Engineer: The target is a bacterial DUF3135 domain-containing protein: MQPHTKRQFSPDELSERARRHAMKSRENLQVASRLLELFPQILRSLKKSVSGKGARADREALIHPEYQSKVDQYIQVLGEGLEARIQFETHRMMLQAMQSQNAFHRVLQQKRFSNNPLK

The starting nanobody, numbered sequentially, is: QVQLVESGGGLVQTGDSLRLSCAASGRTFSVFNMGWFRQAPGKERELVAAISEKGDKTYYADFAKGRFTISRDNAKNMLYLRMSSLKPEDTAVYYCAASLGYDITPKEEEYEYWGQGTQVTVSS

Structure prediction before any mutation:
């Protein structure tokens, strides 16, 4: 059995960390959504700057460095938002586990008091 | 929510230099085109300078060319405006602003996020 890494988070610390990760995730997802809305505009602008028409113009706009740069930004922002979501869920699960452990200890203490063993 | 906070304003004399800073919250700073705007009493807000998200393109209003320098540090989430040879006409509230637009722009309505502003006063 491998020893676990020491972990020392209070319920308040877990709650605060969860809040920060949730806010980060929300911000990143909002920015990602706004970036996604820009793609049609960028493609229309880039199609005007190429000499071809139809499918050729569409294809040249899609490989354009400026379009690819915005796609890269979208992927980065979305990825960081998903990471923050995972961190939020992890901290939320840790808080839930701690709360369940505390509830269990309360039940045990109540049973010890109610079942006074001095028979 | 992206938040922008300006600092570095104050009272200076004609000919002085001043550096304004804008701190951005969050980790999305690097996707924004950034701009500095100013508004003097009784006047409309106007662009001073703008910089692309990567910092490879800049734009300066005519009154700022040769005197002001916009820059950014994406690792620190900071935007800067170095102002030199300040004149009384430069007295205004200076605002940091952010845009997700495709390219840098002087149009105020294309900037989605704004700071509270910092006062710069240049005395004779």
């Amino acid at each position: 059995m491998q020893p676990h890494t020491k972990r020392q988070f209070s319920p308040d610390e877990l709650s605060e960390r969860a809040r920060r990760h949730a806010m980060k995730s929300r911000e990143n997802l909002q920015v990602a959504s706004r970036l996604l809305e820009l793609f049609p505009q960028i493609l229309r602008s880039l199609k005007k700057s190429v000499s071809g028409k139809g499918a050729r113009a569409d294809r040249e706009a899609l490989i354009h460095p400026e379009y690819q740069s915005k796609v890269d930004q979208y992927i980065q922002v979305l990825g960081e938002g998903l990471e923050a979501r995972i961190q939020f869920e992890t901290h939320r699960m840790m808080l839930q586990a701690m709360q369940s452990q505390n509830a269990f200890h309360r039940v045990l203490q109540q049973k010890r008091f109610s079942n006074n063993p001095l028979k | 929510q992206v938040q922008l906070v300006e600092s570095g304003g104050g009272l200076v004399q004609t000919g002085d230099s001043l550096r304004l800073s804008c701190a951005a919250s969050g980790r999305t700073f690097s996707v924004f085109n950034m701009g500095w705007f100013r508004q003097a009493p009784g006047k409309e807000r106007e662009l001073v300078a703008a910089i692309s998200e990567k910092g490879d393109k800049t734009y300066y209003a005519d009154f700022a060319k040769g005197r002001f320098t916009i820059s950014r540090d994406n690792a620190k989430n900071m935007l800067y405006l170095r102002m030199s040879s300040l004149k009384p006409e430069d007295t205004a509230v200076y605002y940091c602003a952010a845009s997700l637009g495709y390219d840098i722009t002087p149009k105020e309505e294309e900037y989605e996020y704004w700071g509270q502003g910092t006062q710069v006063t240049v005395s004779s």

Analyst: Every structure and outcome here is a computed prediction, not a measurement.

Engineer: What does p.Arg27Ile do? In the binder's CDR1, Arg27 lies against target Lys24.

Analyst: It is predicted to be helpful and becomes the baseline. Ile27 only grazes target Lys24 and Glu27, while binder Thr28 shifts to hydrogen-bond with target Asn28 and Glu80. Removing repulsion between two positive charges probably lets the loop settle.

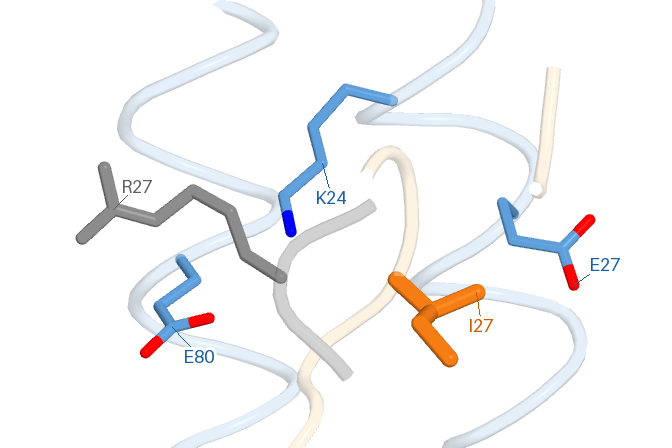
The p.Arg27Ile swap near target Lys24, Glu27 and Glu80, with old side chains gray, new ones orange and target residues blue. Each close-up shows one of several predicted models, with close polar atoms joined by dashes; the description keeps to bonds found in a majority of the models.

Engineer: And p.Tyr113Val, in CDR3? Tyr113 hydrogen-bonds to target Glu27.

Analyst: The variant is far less likely to bind, by the model, and has no reliable placement. Valine cannot make that bond, which may matter in this baseline.

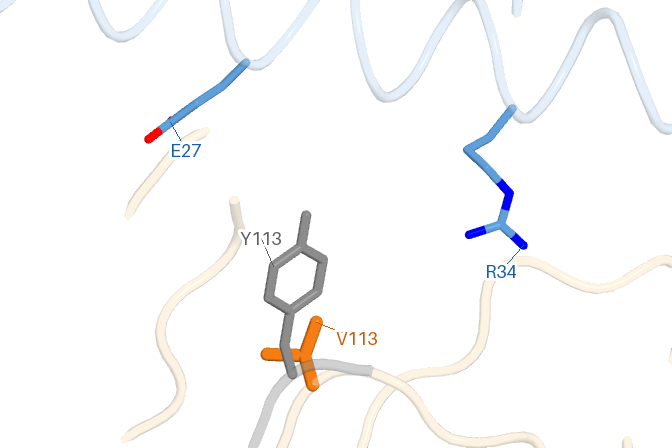
The p.Tyr113Val swap with target Glu27 and Arg34.

Engineer: How about p.Phe32Leu + p.Tyr113Trp? CDR1's Phe32 rests on target Val31, and Tyr113 has its bond to target Glu27.

Analyst: The pair is predicted to be harmful, and the docking becomes uncertain. Either losing the phenyl ring or replacing the tyrosine hydroxyl with a bulkier ring system could be responsible.

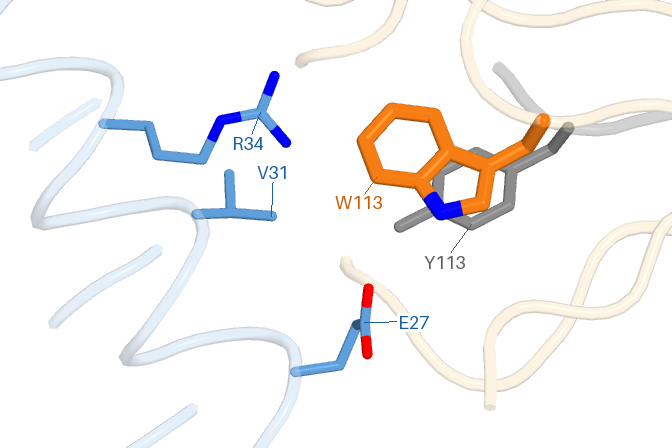
The p.Tyr113Trp swap with target Glu27, Val31 and Arg34.

Engineer: What about p.Gly101His? This CDR3 glycine just brushes target Leu38 and Lys70.

Analyst: Weaker binding is predicted, without a dependable pose. The loop may lack room for a side chain there, or need glycine's backbone flexibility.

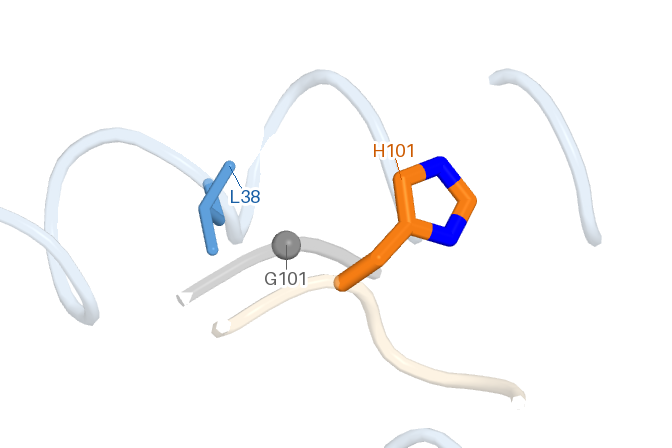
The p.Gly101His swap beside target Leu38.

Engineer: Take p.Thr28Ile + p.Leu100Tyr. Thr28 bonds to target Asn28 and Glu80 and touches Gln76 and Val77. CDR3's Leu100 sits against target Val31, Arg34 and Leu35.

Analyst: That variant is predicted to bind much more weakly, and no convincing complex emerges. Isoleucine lacks threonine's hydroxyl, and tyrosine may crowd leucine's largely hydrophobic patch, but their effects are inseparable here.

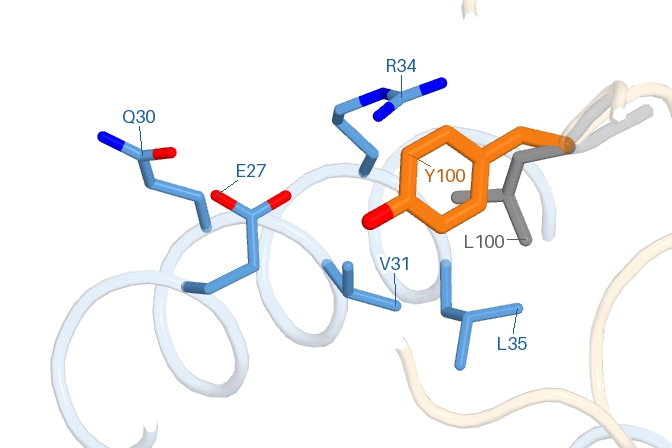
The p.Leu100Tyr swap, overlaid on the earlier pose, with target Val31, Arg34 and Leu35.

Engineer: Suppose it's p.Thr28Ile + p.Glu112Asn. Thr28 has those same contacts, and CDR3's Glu112 forms a salt bridge with target Arg34.

Analyst: By the model, binding is far less likely, with the position again unresolved. Neutral asparagine cannot keep the salt bridge, though the lost threonine hydroxyl could also explain it.

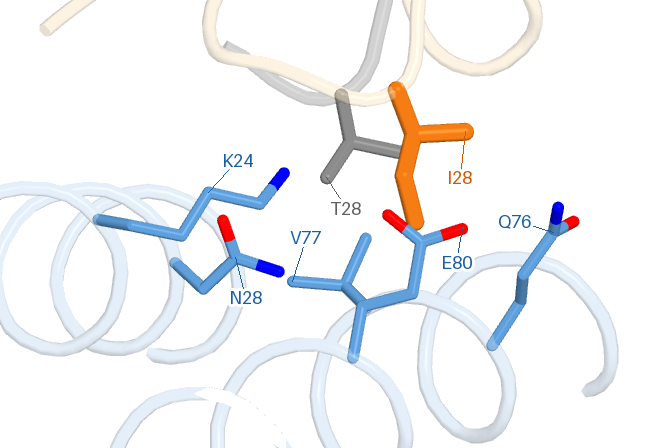
The p.Thr28Ile swap with target Asn28, Gln76, Val77 and Glu80.

Engineer: What happens with p.Tyr102Ile? In CDR3, Tyr102 touches target Ile42 and hydrogen-bonds to Glu66.

Analyst: It is predicted to be harmless but no real gain, so the baseline stays. Ile102 nestles against target Ile42, Leu46 and Glu66. Added hydrophobic contact may offset the lost bond, and the ring seems dispensable.

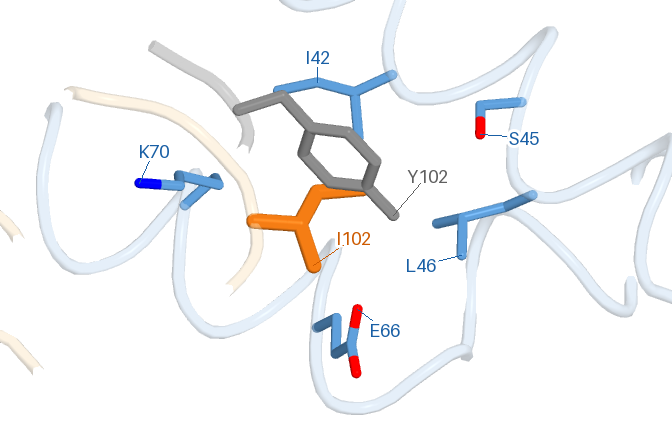
The p.Tyr102Ile swap with target Ile42, Leu46 and Glu66.

Engineer: And p.Tyr102Arg, replacing the same tyrosine beside target Ile42 and Glu66?

Analyst: This one is predicted to bind more tightly and is carried forward. Arg102 still touches target Ile42, hydrogen-bonds to Ser45 and forms a salt bridge with Glu66. Its long stalk and charged tip probably suit a site that is both greasy and acidic.

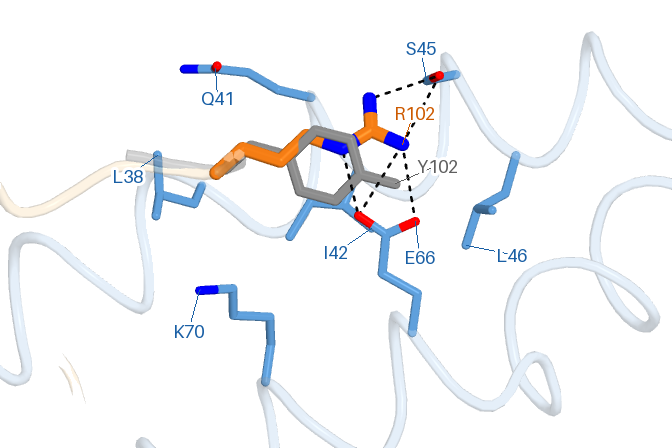
The p.Tyr102Arg swap with target Ile42, Ser45 and Glu66.

Engineer: Consider p.Ile27Tyr + p.Asp103Arg. Ile27 skims target Lys24, and CDR3's Asp103 has no consistent partner.

Analyst: Together they are predicted to be helpful, and both join the baseline. Tyr27 leans on target Glu27 and bonds to it through the backbone, while binder Tyr113 loses its bond there. Arg103 has no stable contact, though reversing the charge may suit the area around target Glu66. Neither swap can take the credit alone.

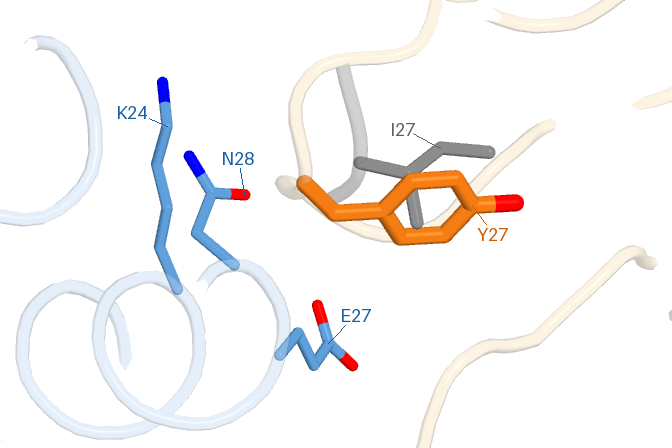
The p.Ile27Tyr swap with target Lys24, Glu27 and Asn28.

Engineer: What of p.Leu100Gln + p.Glu112Asp? Leu100 covers its patch and makes a backbone bond to target Lys70. Glu112 pairs with target Arg34.

Analyst: They are predicted to be very harmful, leaving no trustworthy pose. Polar glutamine may suit the patch poorly, and the shorter aspartate may not reach the arginine.

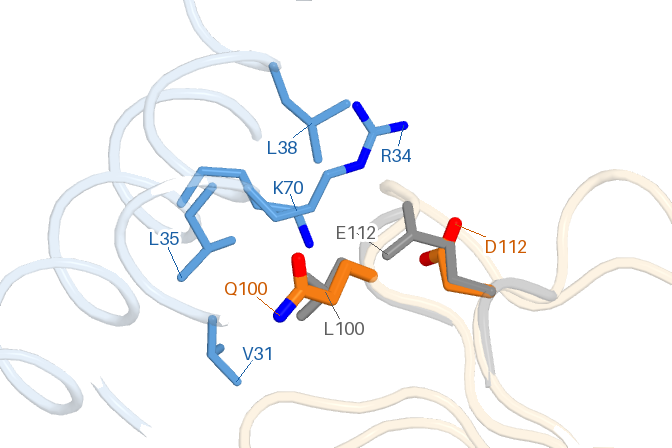
The p.Leu100Gln + p.Glu112Asp swaps, overlaid on the earlier pose, with target Val31, Arg34, Leu35 and Lys70.

Engineer: How does p.Gly26Asn + p.Ser30Tyr fare in CDR1? Gly26 lightly touches target Lys24 and Glu27, and Ser30 hydrogen-bonds to target Gln76.

Analyst: The variant is about as likely to bind, by the model, and isn't kept. Asn26 finds no lasting partner. Tyr30 lies on target Gln76 and Val77 and bonds to Glu80, but binder Thr28 trades its bonds to target Asn28 for Glu27. Gains and losses seem to cancel.

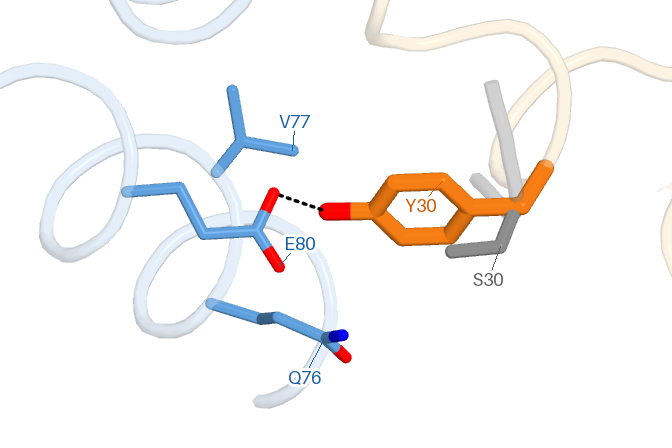
The p.Ser30Tyr swap with target Gln76, Val77 and Glu80.

Engineer: And p.Gly26Gln + p.Phe32Met? Gly26 has those light contacts, and Phe32 rests on target Val31.

Analyst: Much weaker binding is predicted. Gln26 hardly reaches target Glu27, Met32 only grazes target Val31, and binder Thr28 loses its bonds to target Asn28. The phenyl ring may brace CDR1, although the glycine swap could contribute too.

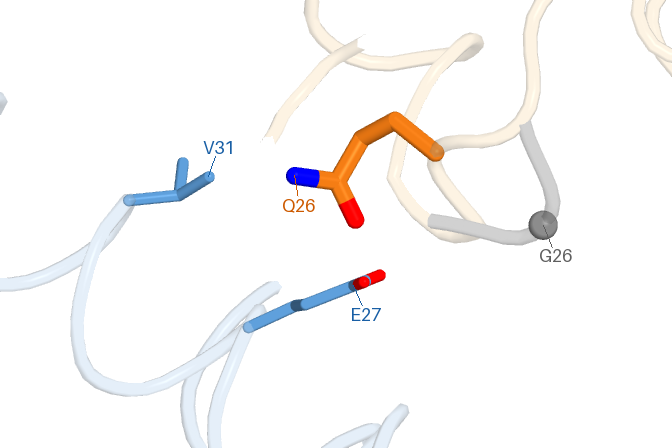
The p.Gly26Gln swap with target Glu27 and Val31, the old binder overlaid on the new pose.

Engineer: What about p.Glu53Asp + p.Tyr113Asp? CDR2's Glu53 makes only glancing contact with target Gln73, and Tyr113 now has no regular partner.

Analyst: The model rates this variant more likely to bind, so it becomes the baseline. Asp53 hydrogen-bonds to target Gln73, and Asp113 joins binder Glu112 in pairing with target Arg34, although CDR1 loses contacts with target Glu27. Either acid may drive the gain. Unlike valine or tryptophan earlier, aspartate offers a complementary charge, and it replaces a tyrosine whose bond is already gone.

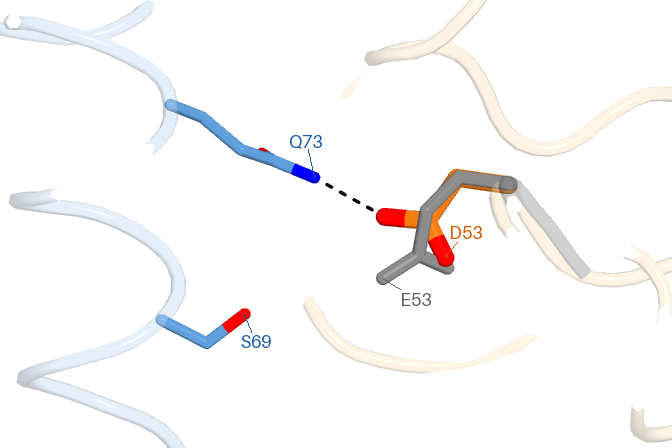
The p.Glu53Asp swap with target Ser69 and Gln73.

Engineer: Take p.Ser30Arg + p.Leu100Thr. Ser30 bonds to target Gln76, and Leu100 still covers target Val31, Arg34 and Leu35.

Analyst: This is predicted to be strongly harmful, and the binder has no clear docking position. Threonine may be too small and polar for the patch, or arginine awkward in serine's place.

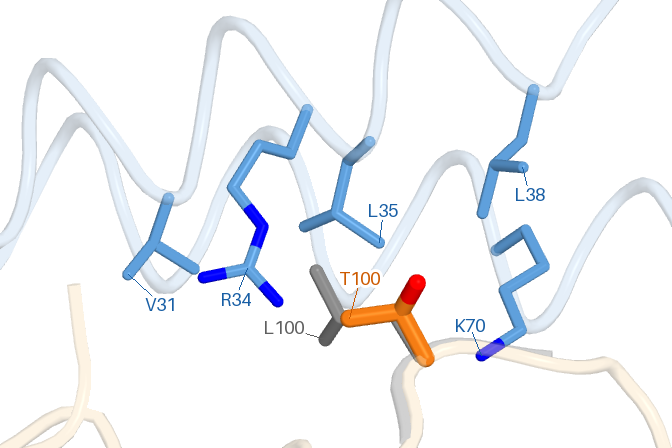
The p.Leu100Thr swap, overlaid on the earlier pose, with target Val31, Arg34, Leu35 and Lys70.

Engineer: How about p.Tyr27Trp + p.Thr28Leu? Tyr27 now only brushes target Lys24, Glu27 and Asn28, while Thr28 bonds to target Asn28 and Glu80.

Analyst: The variant is predicted to bind far more weakly. Trp27 lies on target Met23 and Lys24, and Leu28 on target Glu27, Asn28, Val31 and Val77. Both make backbone bonds to target Glu27. However, threonine's bonds vanish, as do the contacts of binder Ser30 and Phe32. The added bulk apparently displaces CDR1.

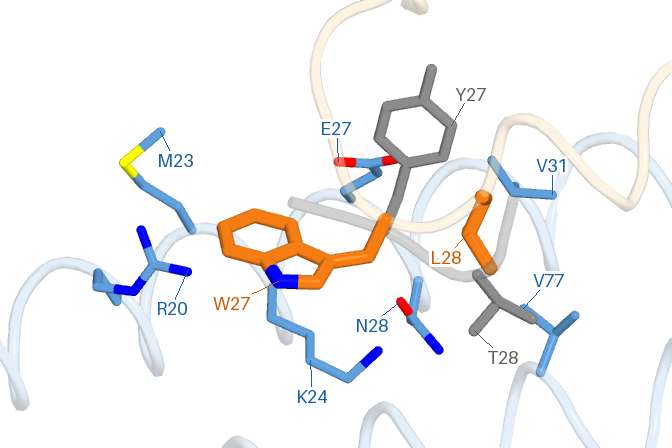
The p.Tyr27Trp + p.Thr28Leu swaps with target Met23, Lys24, Glu27, Asn28, Val31 and Val77.

Engineer: And p.Leu100Val + p.Arg102Asn? Leu100 has its patch, and Arg102 engages target Ile42, Ser45 and Glu66.

Analyst: Binding is much less likely, by the model, with no credible placement. Valine may underfill the patch, while asparagine gives up both arginine's reach and its charge.

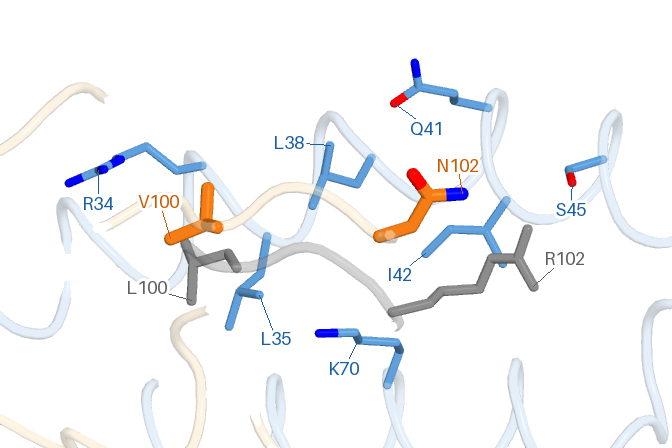
The p.Leu100Val + p.Arg102Asn swaps with target Arg34, Leu35, Ile42 and Ser45.

Engineer: Which design comes out best overall?

Analyst: The one carrying p.Arg27Tyr + p.Glu53Asp + p.Tyr102Arg + p.Asp103Arg + p.Tyr113Asp. It has a confidently modelled interface and is predicted to bind far more tightly than the start: QVQLVESGGGLVQTGDSLRLSCAASGYTFSVFNMGWFRQAPGKERELVAAISDKGDKTYYADFAKGRFTISRDNAKNMLYLRMSSLKPEDTAVYYCAASLGRRITPKEEEYEDWGQGTQVTVSS

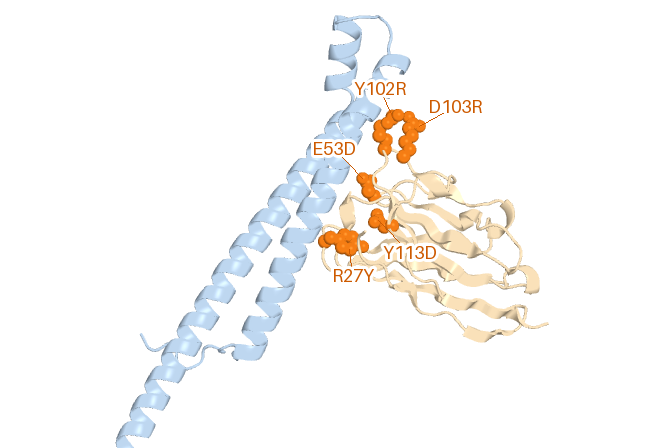
The whole final complex, with the target pale blue, the binder pale orange and side chains that differ from the start as orange spheres.

Engineer: So what does this target want from a binder?

Analyst: The predictions favor hydrophobic contact with its helices, flanked by matched charges. In CDR3, that means Leu100 on target Val31 and Leu35, a small Gly101, and acids at 112 and 113 facing target Arg34. Arg102 spans target Ile42, Ser45 and Glu66, and in the final model binder Arg103 also pairs with that glutamate.

Elsewhere they favor Thr28's hydrogen bonds to target Asn28 and Glu80, Phe32's ring on target Val31, and Asp53's bond to target Gln73. Binder Ser30 bonds to target Gln76, though tyrosine seems tolerated there.

They disfavor a positive charge at binder position 27, bulk at 101, and replacing Thr28, Phe32, Leu100 or Glu112. Those four only ever change alongside another swap, so their individual importance remains an inference.